# An antibody Fv against a DUF4242 protein

The target is a DUF4242 domain-containing protein from Alphaproteobacteria, possibly just one domain of it.

Target: MSFRIEYLKETTCEDSVCHALVSHGKTLEAAEEEAFAGADLAKQRGATGFQIRHLNAVDKIVVIADFNVSRSG

Starting design: VH: QVQLVESGGGLVKPGGSLRLSCVSSGFTVSDHSMSWVRQAPGGGLEWVANILPGDDETYYVDSVKGRFTSSRDNTKNSLFLQLNSLRAEDTGIYYCTRRKSKEDNWGQGTLVTVSS VL: DVVLTQSPLSLPVILGQPASISCRSSQSLVANYGNSALNWFQQRPGQSPRRLIYKVSNRASGVPERFSGSGSGTDFTLEISRVEAEDVGIYYCMQTIQRPITFGQGTKVEIK

Folding the sequences together gives this model.
């Protein structure tokens, strides 16, 4: 499985991508961890959060998260 | 203030080519995801292409894959759409956009007419 | 592809009265942590489209309070509480959950 992490200036707008990468993780949970780990660098580009797409024929968005989302929730 | 100005549309025969330009001001085009959206005669909107920042990855609707190519020139703060192997169904007004949830930016559009 | 079906396609309205447009999606538009990725656009005659609503119910900048969105999952509604003459135009729903991004067919709003 492959996931694309897209860092967003506004998590309310899917087109606000300021930086993107294909995740090294093979699970959605691993891709989420990678996305949060990249937050400090992404914030330098103005990012406030990210979305994750499942890379398949349809590239469906499966996660939208602010950097300040509760880690326990 | 943000402006987007499209140009390069015109009348072309089926099988022909056009190159559309979108000159941008008020923001740095390389920092943003940019899109092309077209509107057929009589209405109907279709997302055509998207170009992402970073490695400039591009995405297309299936009907234009292999025929259209989106690119950007950061020295001119401009976005381009190369239209090849044009068909009558490609006729429409082509908009470039920078989308934001609270404030969209759209150009005025440029007309592409594909007719024998 | 996600198919968005709008109803009605033509909507004659009376000034000062409410109006409502439906958008039905062939697939769920929900993502984790977020609301549905459903948007509404307005295109006045002779103008480029503009966003009215994002994420189902949030008004874009400069959009009057008479516009509101609601719905979830696959069924969505745009409402105009009191129609004004400037509300004439074509209204589109649009989904962004998966590629390709798709629009509804459009609903033409015109004054009776």
């Amino acid at each position: 499985m492959s996931f694309r992490i897209e860092y967003l200036k506004e998590t309310t707008c899917e087109d606000s991508v300021c930086h993107a990468l294909v995740s090294h993780g093979k699970t959605l949970e691993a891709a989420e961890e990678e996305a949060f780990a990249g937050a400090d660098l992404a914030k330098q580009r103005g990012a406030t959060g990210f979305q994750i797409r499942h890379l398949n024929a349809v590239d469906k968005i499966v996660v939208i998260a602010d950097f300040n989302v509760s880690r326990s929730g | 203030q943000v402006q987007l100005v499209e140009s390069g549309g015109g009348l072309v025969k089926p099988g022909g080519s056009l190159r559309l330009s979108c000159v941008s001001s008020g923001f740095t085009v390389s920092d943003h995801s940019m899109s092309w959206v077209r509107q057929a005669p009589g209405g109907g909107l279709e997302w055509v292409a998207n170009i992402l920042p970073g490695d400039d990855e591009t995405y297309y609707v299936d009907s234009v894959k292999g025929r259209f190519t989106s690119s950007r020139d950061n020295t001119k703060n401009s976005l381009f759409l190369q239209l090849n192997s044009l068909r009558a169904e490609d006729t429409g007004i082509y908009y470039c956009t920078r989308r934001k949830s609270k404030e969209d930016n759209w150009g005025q559009g440029t007309l592409v007419t594909v007719s024998s | 592809d996600v198919v968005l079906t709008q109803s009605p396609l033509s909507l004659p309205v009376i000034l000062g009265q409410p109006a409502s447009i439906s958008c039905r999606s062939s697939q769920s538009l929900v993502a984790n942590y977020g609301n549905s990725a459903l948007n509404w656009f307005q295109q006045r005659p002779g103008q480029s489209p503009r966003r009215l609503i994002y994420k189902v119910s949030n008004r874009a900048s400069g959009v009057p309070e008479r516009f509101s969105g609601s719905g979830s999952g696959t069924d969505f509604t745009l409402e105009i509480s009191r129609v004004e003459a400037e509300d004439v135009g074509i209204y589109y729903c649009m989904q962004t959950i998966q590629r390709p991004i798709t629009f509804g067919q459009g609903t033409k709003v015109e004054i009776k």

Every structure and binding outcome here is computed rather than measured. Binder residues are marked HC (heavy chain) or LC (light chain), and unmarked residues belong to the target. Numbering runs sequentially along each chain.

In the starting design, the heavy chain meets an acidic loop holding Glu10 and Asp15, while the light chain forms backbone hydrogen bonds along the strand from Lys60 to Ala65. Each mutant is compared with the reference, the best design so far.

## CDR-H2 and CDR-L3

Q: For binding to the target, is HC p.Gly54Ile an upgrade or a downgrade?

A: A predicted upgrade. Glycine makes no steady contact from this CDR-H2 position, whereas isoleucine packs against Val17, His19 and Ala20. Burying that surface probably outweighs a lost contact between LC Ile97 and Lys60. This mutant becomes the reference.

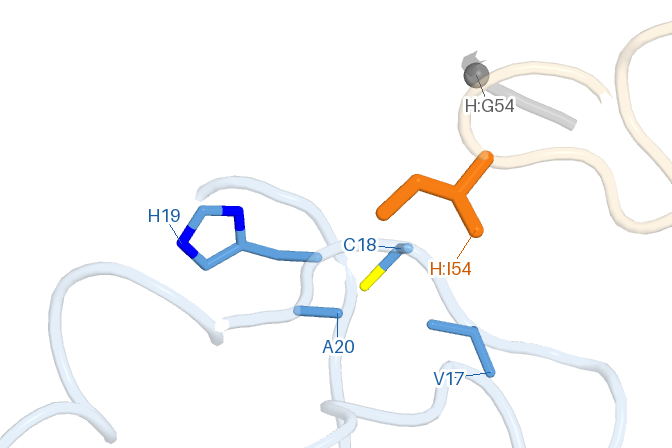
HC p.Gly54Ile near Val17, His19 and Ala20, with the old binder laid onto the new pose, the old residue gray, the new orange and the target blue. Each close-up shows one of several predicted models, with close polar atoms joined by dashes; the text counts only contacts that most of the models share.

Q: Verdict on LC p.Arg99Lys?

A: Neutral, as modelled. In CDR-L3, lysine keeps arginine's salt bridge to Asp59, adds a backbone hydrogen bond to Val58 and avoids the close approach to positively charged Arg53. Either base seems to serve, and arginine stays.

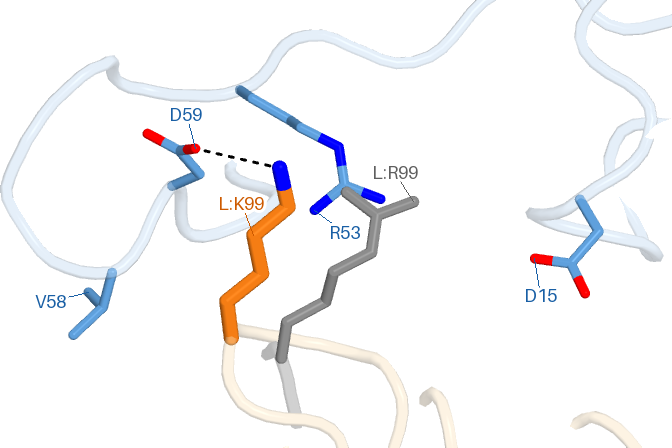
LC p.Arg99Lys with Arg53, Val58 and Asp59.

Q: What's the verdict on HC p.Ile54Phe?

A: Neutral, with predicted binding unchanged. The ring keeps Val17 and His19 and trades Ala20 for Cys18. One hydrophobic side chain apparently covers this patch as well as the other, so isoleucine remains.

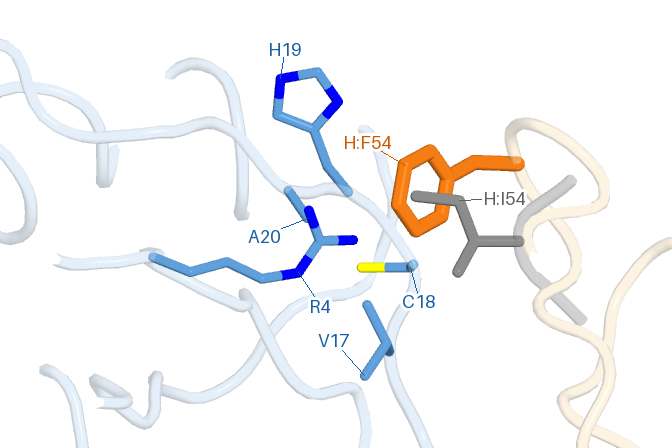
HC p.Ile54Phe beside Val17, Cys18, His19 and Ala20.

## CDR-L1 and the CDR3 loops

Q: Is LC p.Asn32Val an upgrade or a downgrade?

A: Neither; the prediction is a sideways move. Both residues lie against Val63 and hydrogen-bond to Val62. That bond joins two backbones, so it needs no asparagine side chain. The reference stands.

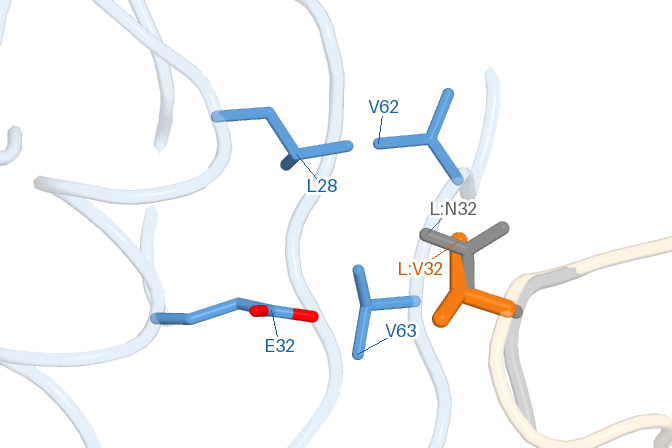
LC p.Asn32Val near Glu32, Val62 and Val63.

Q: Verdict on HC p.Arg99Ile?

A: Computed to be neutral. Arginine in CDR-H3 forms salt bridges with Glu14 and Asp15, while isoleucine only grazes Cys13. The bridge from LC Arg99 to Asp59 also disappears. The contacts do not explain why this costs so little, and the mutation is set aside.

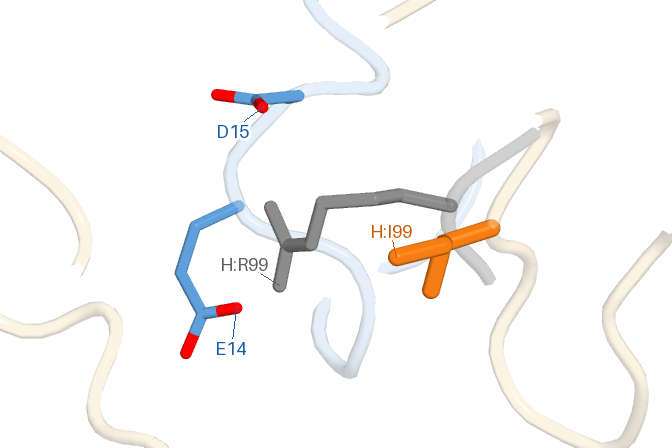
HC p.Arg99Ile with Glu14 and Asp15.

Q: And the verdict on LC p.Gln98Asn?

A: Neutral; expected binding holds steady. The shorter amide rests on Val58 and Lys60 just as glutamine does, and LC Ser28 gains a hydrogen bond to Lys60. The extra length seems unimportant, and glutamine is retained.

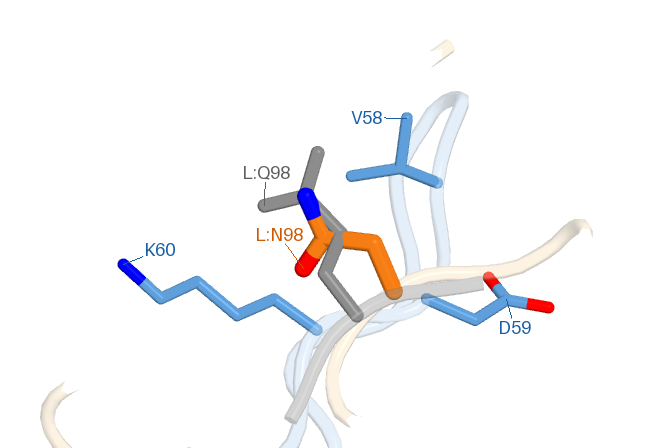
LC p.Gln98Asn alongside Val58, Asp59 and Lys60.

## CDR-L1 around Val63

Q: Does LC p.Asn32Tyr upgrade or downgrade binding?

A: Neither, by prediction. Tyrosine preserves the Val62 and Val63 contacts and reaches Leu28. Its neighbour LC Tyr33 gains packing on Glu32 but leaves Val69 and Arg71, so gains and losses may cancel. The reference is unchanged.

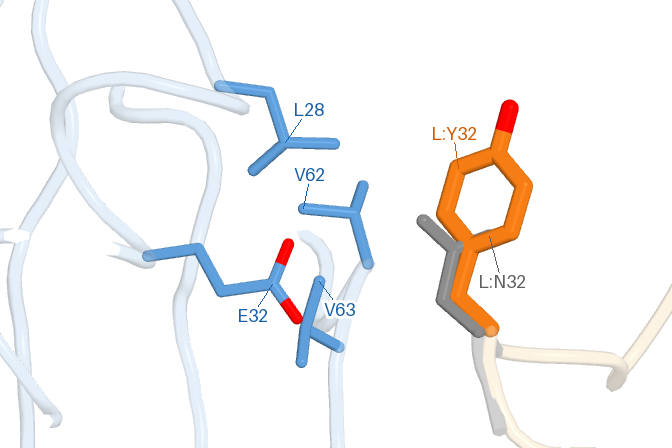
LC p.Asn32Tyr among Leu28, Glu32, Val62 and Val63.

Q: Verdict on LC p.Tyr33Phe?

A: Neutral in the model. Removing the hydroxyl ends a hydrogen bond to Glu32, and contact with Val69 and Arg71 goes too. The ring still covers Val63 and Ala65, which may be the packing that matters. Tyrosine stays.

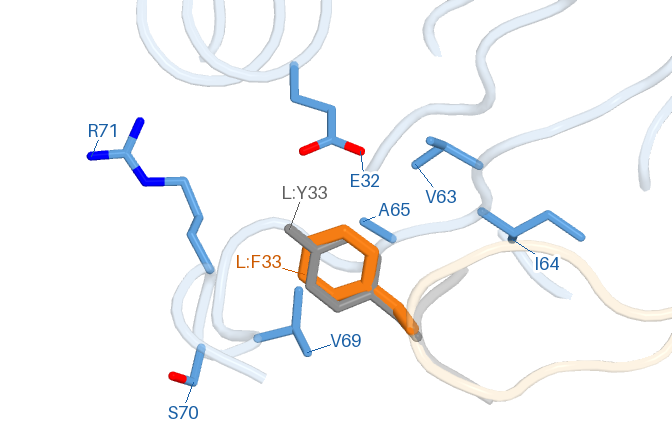
LC p.Tyr33Phe with Glu32, Val63, Ala65, Val69 and Arg71.

Q: What's the verdict on LC p.Asn32Arg?

A: Favourable: predicted binding improves. Arginine keeps asparagine's contacts with Val62 and Val63 and adds a salt bridge to Glu32, on a target helix. LC Tyr33 also packs on Glu32. Since valine and tyrosine bring no gain here, the charge pair is the likely cause. This mutant is the new reference.

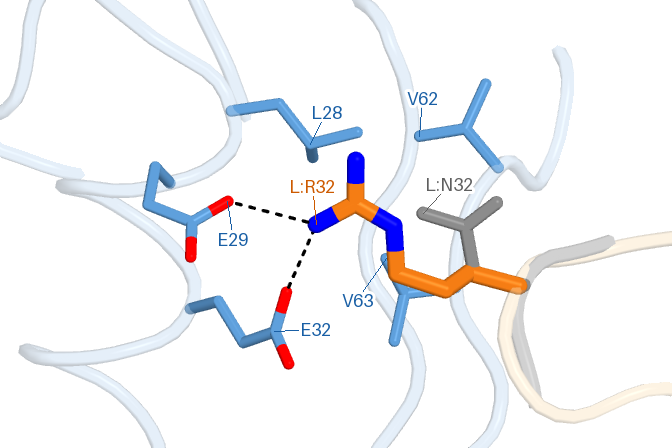
LC p.Asn32Arg near Glu29, Glu32, Val62 and Val63.

## Contacts at Val17, Ile61 and Glu10

Q: With LC Arg32 in place, is HC p.Ile54Phe an upgrade or a downgrade?

A: Neither; another computed sideways move. Isoleucine now touches Val17 and Cys18, and phenylalanine adds His19. Extra bulk again appears to offer little, so isoleucine is kept.

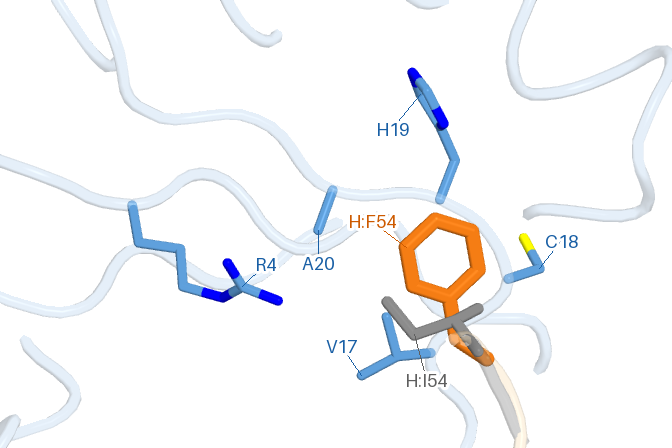
HC p.Ile54Phe with Val17, Cys18 and His19.

Q: Verdict on LC p.Ile97Lys?

A: Predicted to be detrimental. Lysine keeps the backbone pairing with Ile61 and adds another hydrogen bond to that residue's backbone, but gives up isoleucine's packing on Ile61 and lies against Lys60. Trading a hydrophobic contact for a like-charged neighbour plausibly explains the drop. The reference stands.

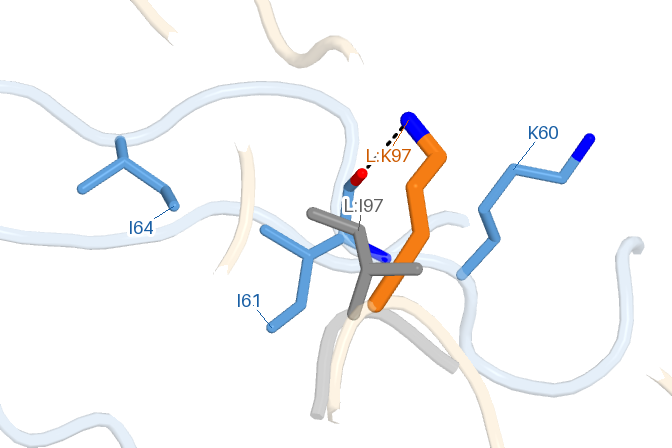
LC p.Ile97Lys beside Lys60, Ile61 and Ile64.

Q: What's the verdict on HC p.Ser101His?

A: Neutral, with no change in modelled binding. Histidine loses serine's side-chain hydrogen bond to Glu10 but retains the backbone bond and the packing there, which may be enough. Serine remains.

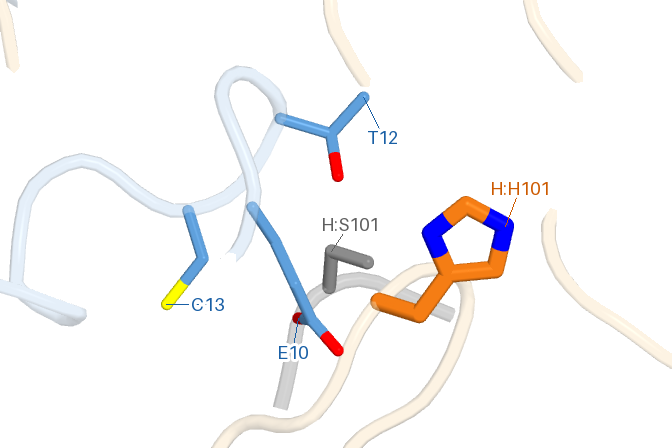
HC p.Ser101His with Glu10, Thr12 and Cys13.

## Around Glu32, Asp59 and the acidic loop

Q: For binding, is LC p.Arg32Phe an upgrade or a downgrade?

A: A predicted downgrade. Phenylalanine holds on to Val62 and Val63 but cannot form the salt bridge to Glu32. Heavy-chain hydrogen bonds to Asp15 and Thr12 also vanish. The result fits the idea that charge is what helps here, and arginine stays.

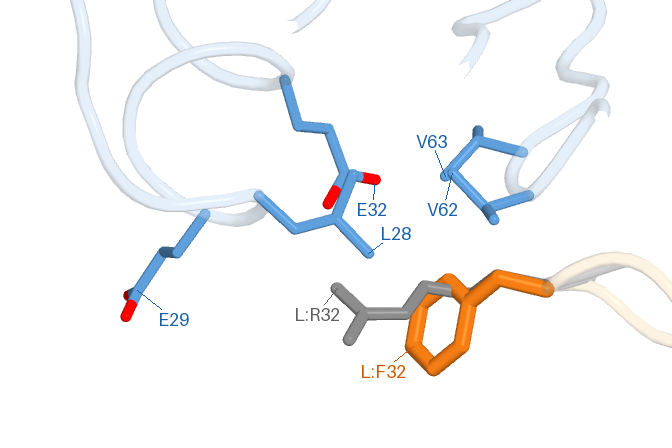
LC p.Arg32Phe near Glu32, Val62 and Val63.

Q: Verdict on LC p.Arg99Glu?

A: Strongly detrimental, by prediction. Arginine bridges to Asp59 and bonds to the Val58 backbone. The mutant yields no reliable pose, so its contacts are unknown. Because lysine is tolerated, repulsion between glutamate and Asp59 is a reasonable inference, despite nearby Arg53. The mutation is discarded.

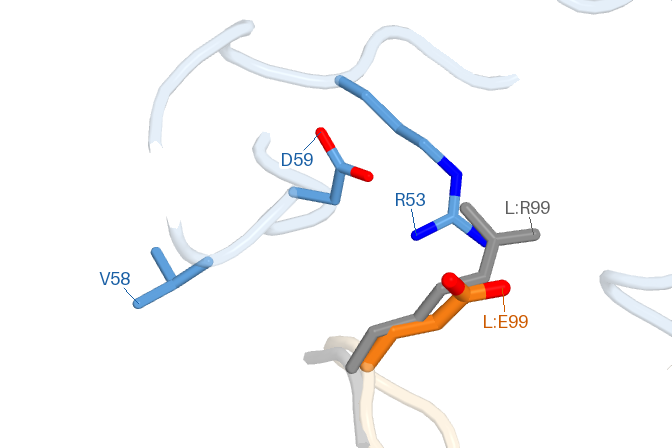
LC p.Arg99Glu, laid onto the earlier design's pose, with Arg53, Val58 and Asp59.

Q: What's the verdict on HC p.Arg99Val?

A: Neutral; computed binding is much the same. Arginine bonds to the Thr12 backbone, packs on Cys13 and bridges to Glu14, whereas valine merely brushes Cys13 and Asp15. As with isoleucine, the lost contacts seem to contribute little overall. The reference is retained.

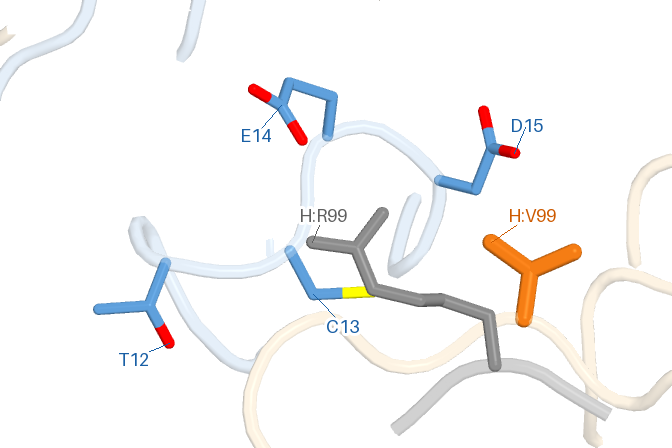
HC p.Arg99Val beside Thr12, Cys13, Glu14 and Asp15.

Q: Is HC p.Ser33Gly an upgrade or a downgrade?

A: An upgrade, as modelled. Serine in CDR-H1 hydrogen-bonds to Asp15 and packs against it, while glycine hardly reaches it. These contacts do not account for the gain, though removing the side chain might give Asp15 more room. This mutant becomes the reference.

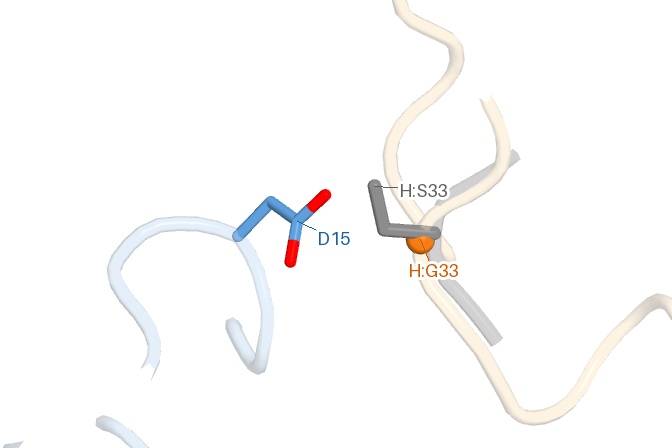
HC p.Ser33Gly next to Asp15.

## The whole interface

The best design overall carries HC p.Ser33Gly + HC p.Gly54Ile + LC p.Asn32Arg. It is predicted to bind far better than the start, and its modelled interface is confident.

Final design: VH: QVQLVESGGGLVKPGGSLRLSCVSSGFTVSDHGMSWVRQAPGGGLEWVANILPIDDETYYVDSVKGRFTSSRDNTKNSLFLQLNSLRAEDTGIYYCTRRKSKEDNWGQGTLVTVSS VL: DVVLTQSPLSLPVILGQPASISCRSSQSLVARYGNSALNWFQQRPGQSPRRLIYKVSNRASGVPERFSGSGSGTDFTLEISRVEAEDVGIYYCMQTIQRPITFGQGTKVEIK

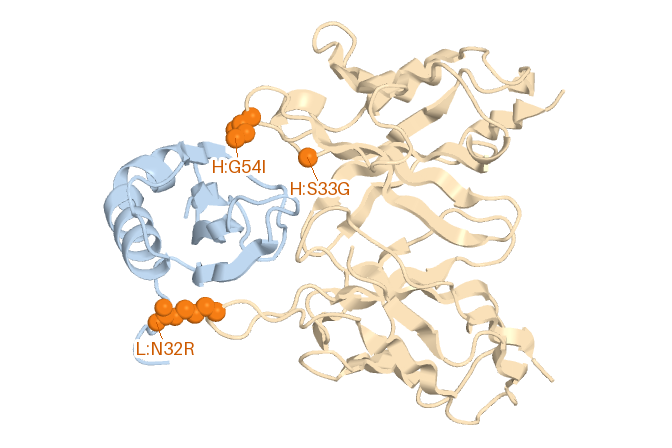
The final complex, with the target pale blue, the binder pale orange and side chains that differ from the start as orange spheres.

Q: What does this target want from a binder?

A: The predictions favour light-chain backbone pairing with Ile61 and Val62, flanked by positive charges: arginine at LC 32 for Glu32, and arginine or lysine at LC 99 for Asp59. They also favour hydrophobic cover, with isoleucine at LC 97 against Ile61, and isoleucine or phenylalanine at HC 54 against Val17. Either ring tried at LC 33 serves over Val63 and Ala65. Beside Asp15, they prefer glycine to serine at HC 33.

HC 99, HC 101 and LC 98 tolerate the substitutions tried, so a visible salt bridge or hydrogen bond need not be essential. The predictions argue against lysine at LC 97, against giving up the charge at LC 32 and, most strongly, against glutamate at LC 99.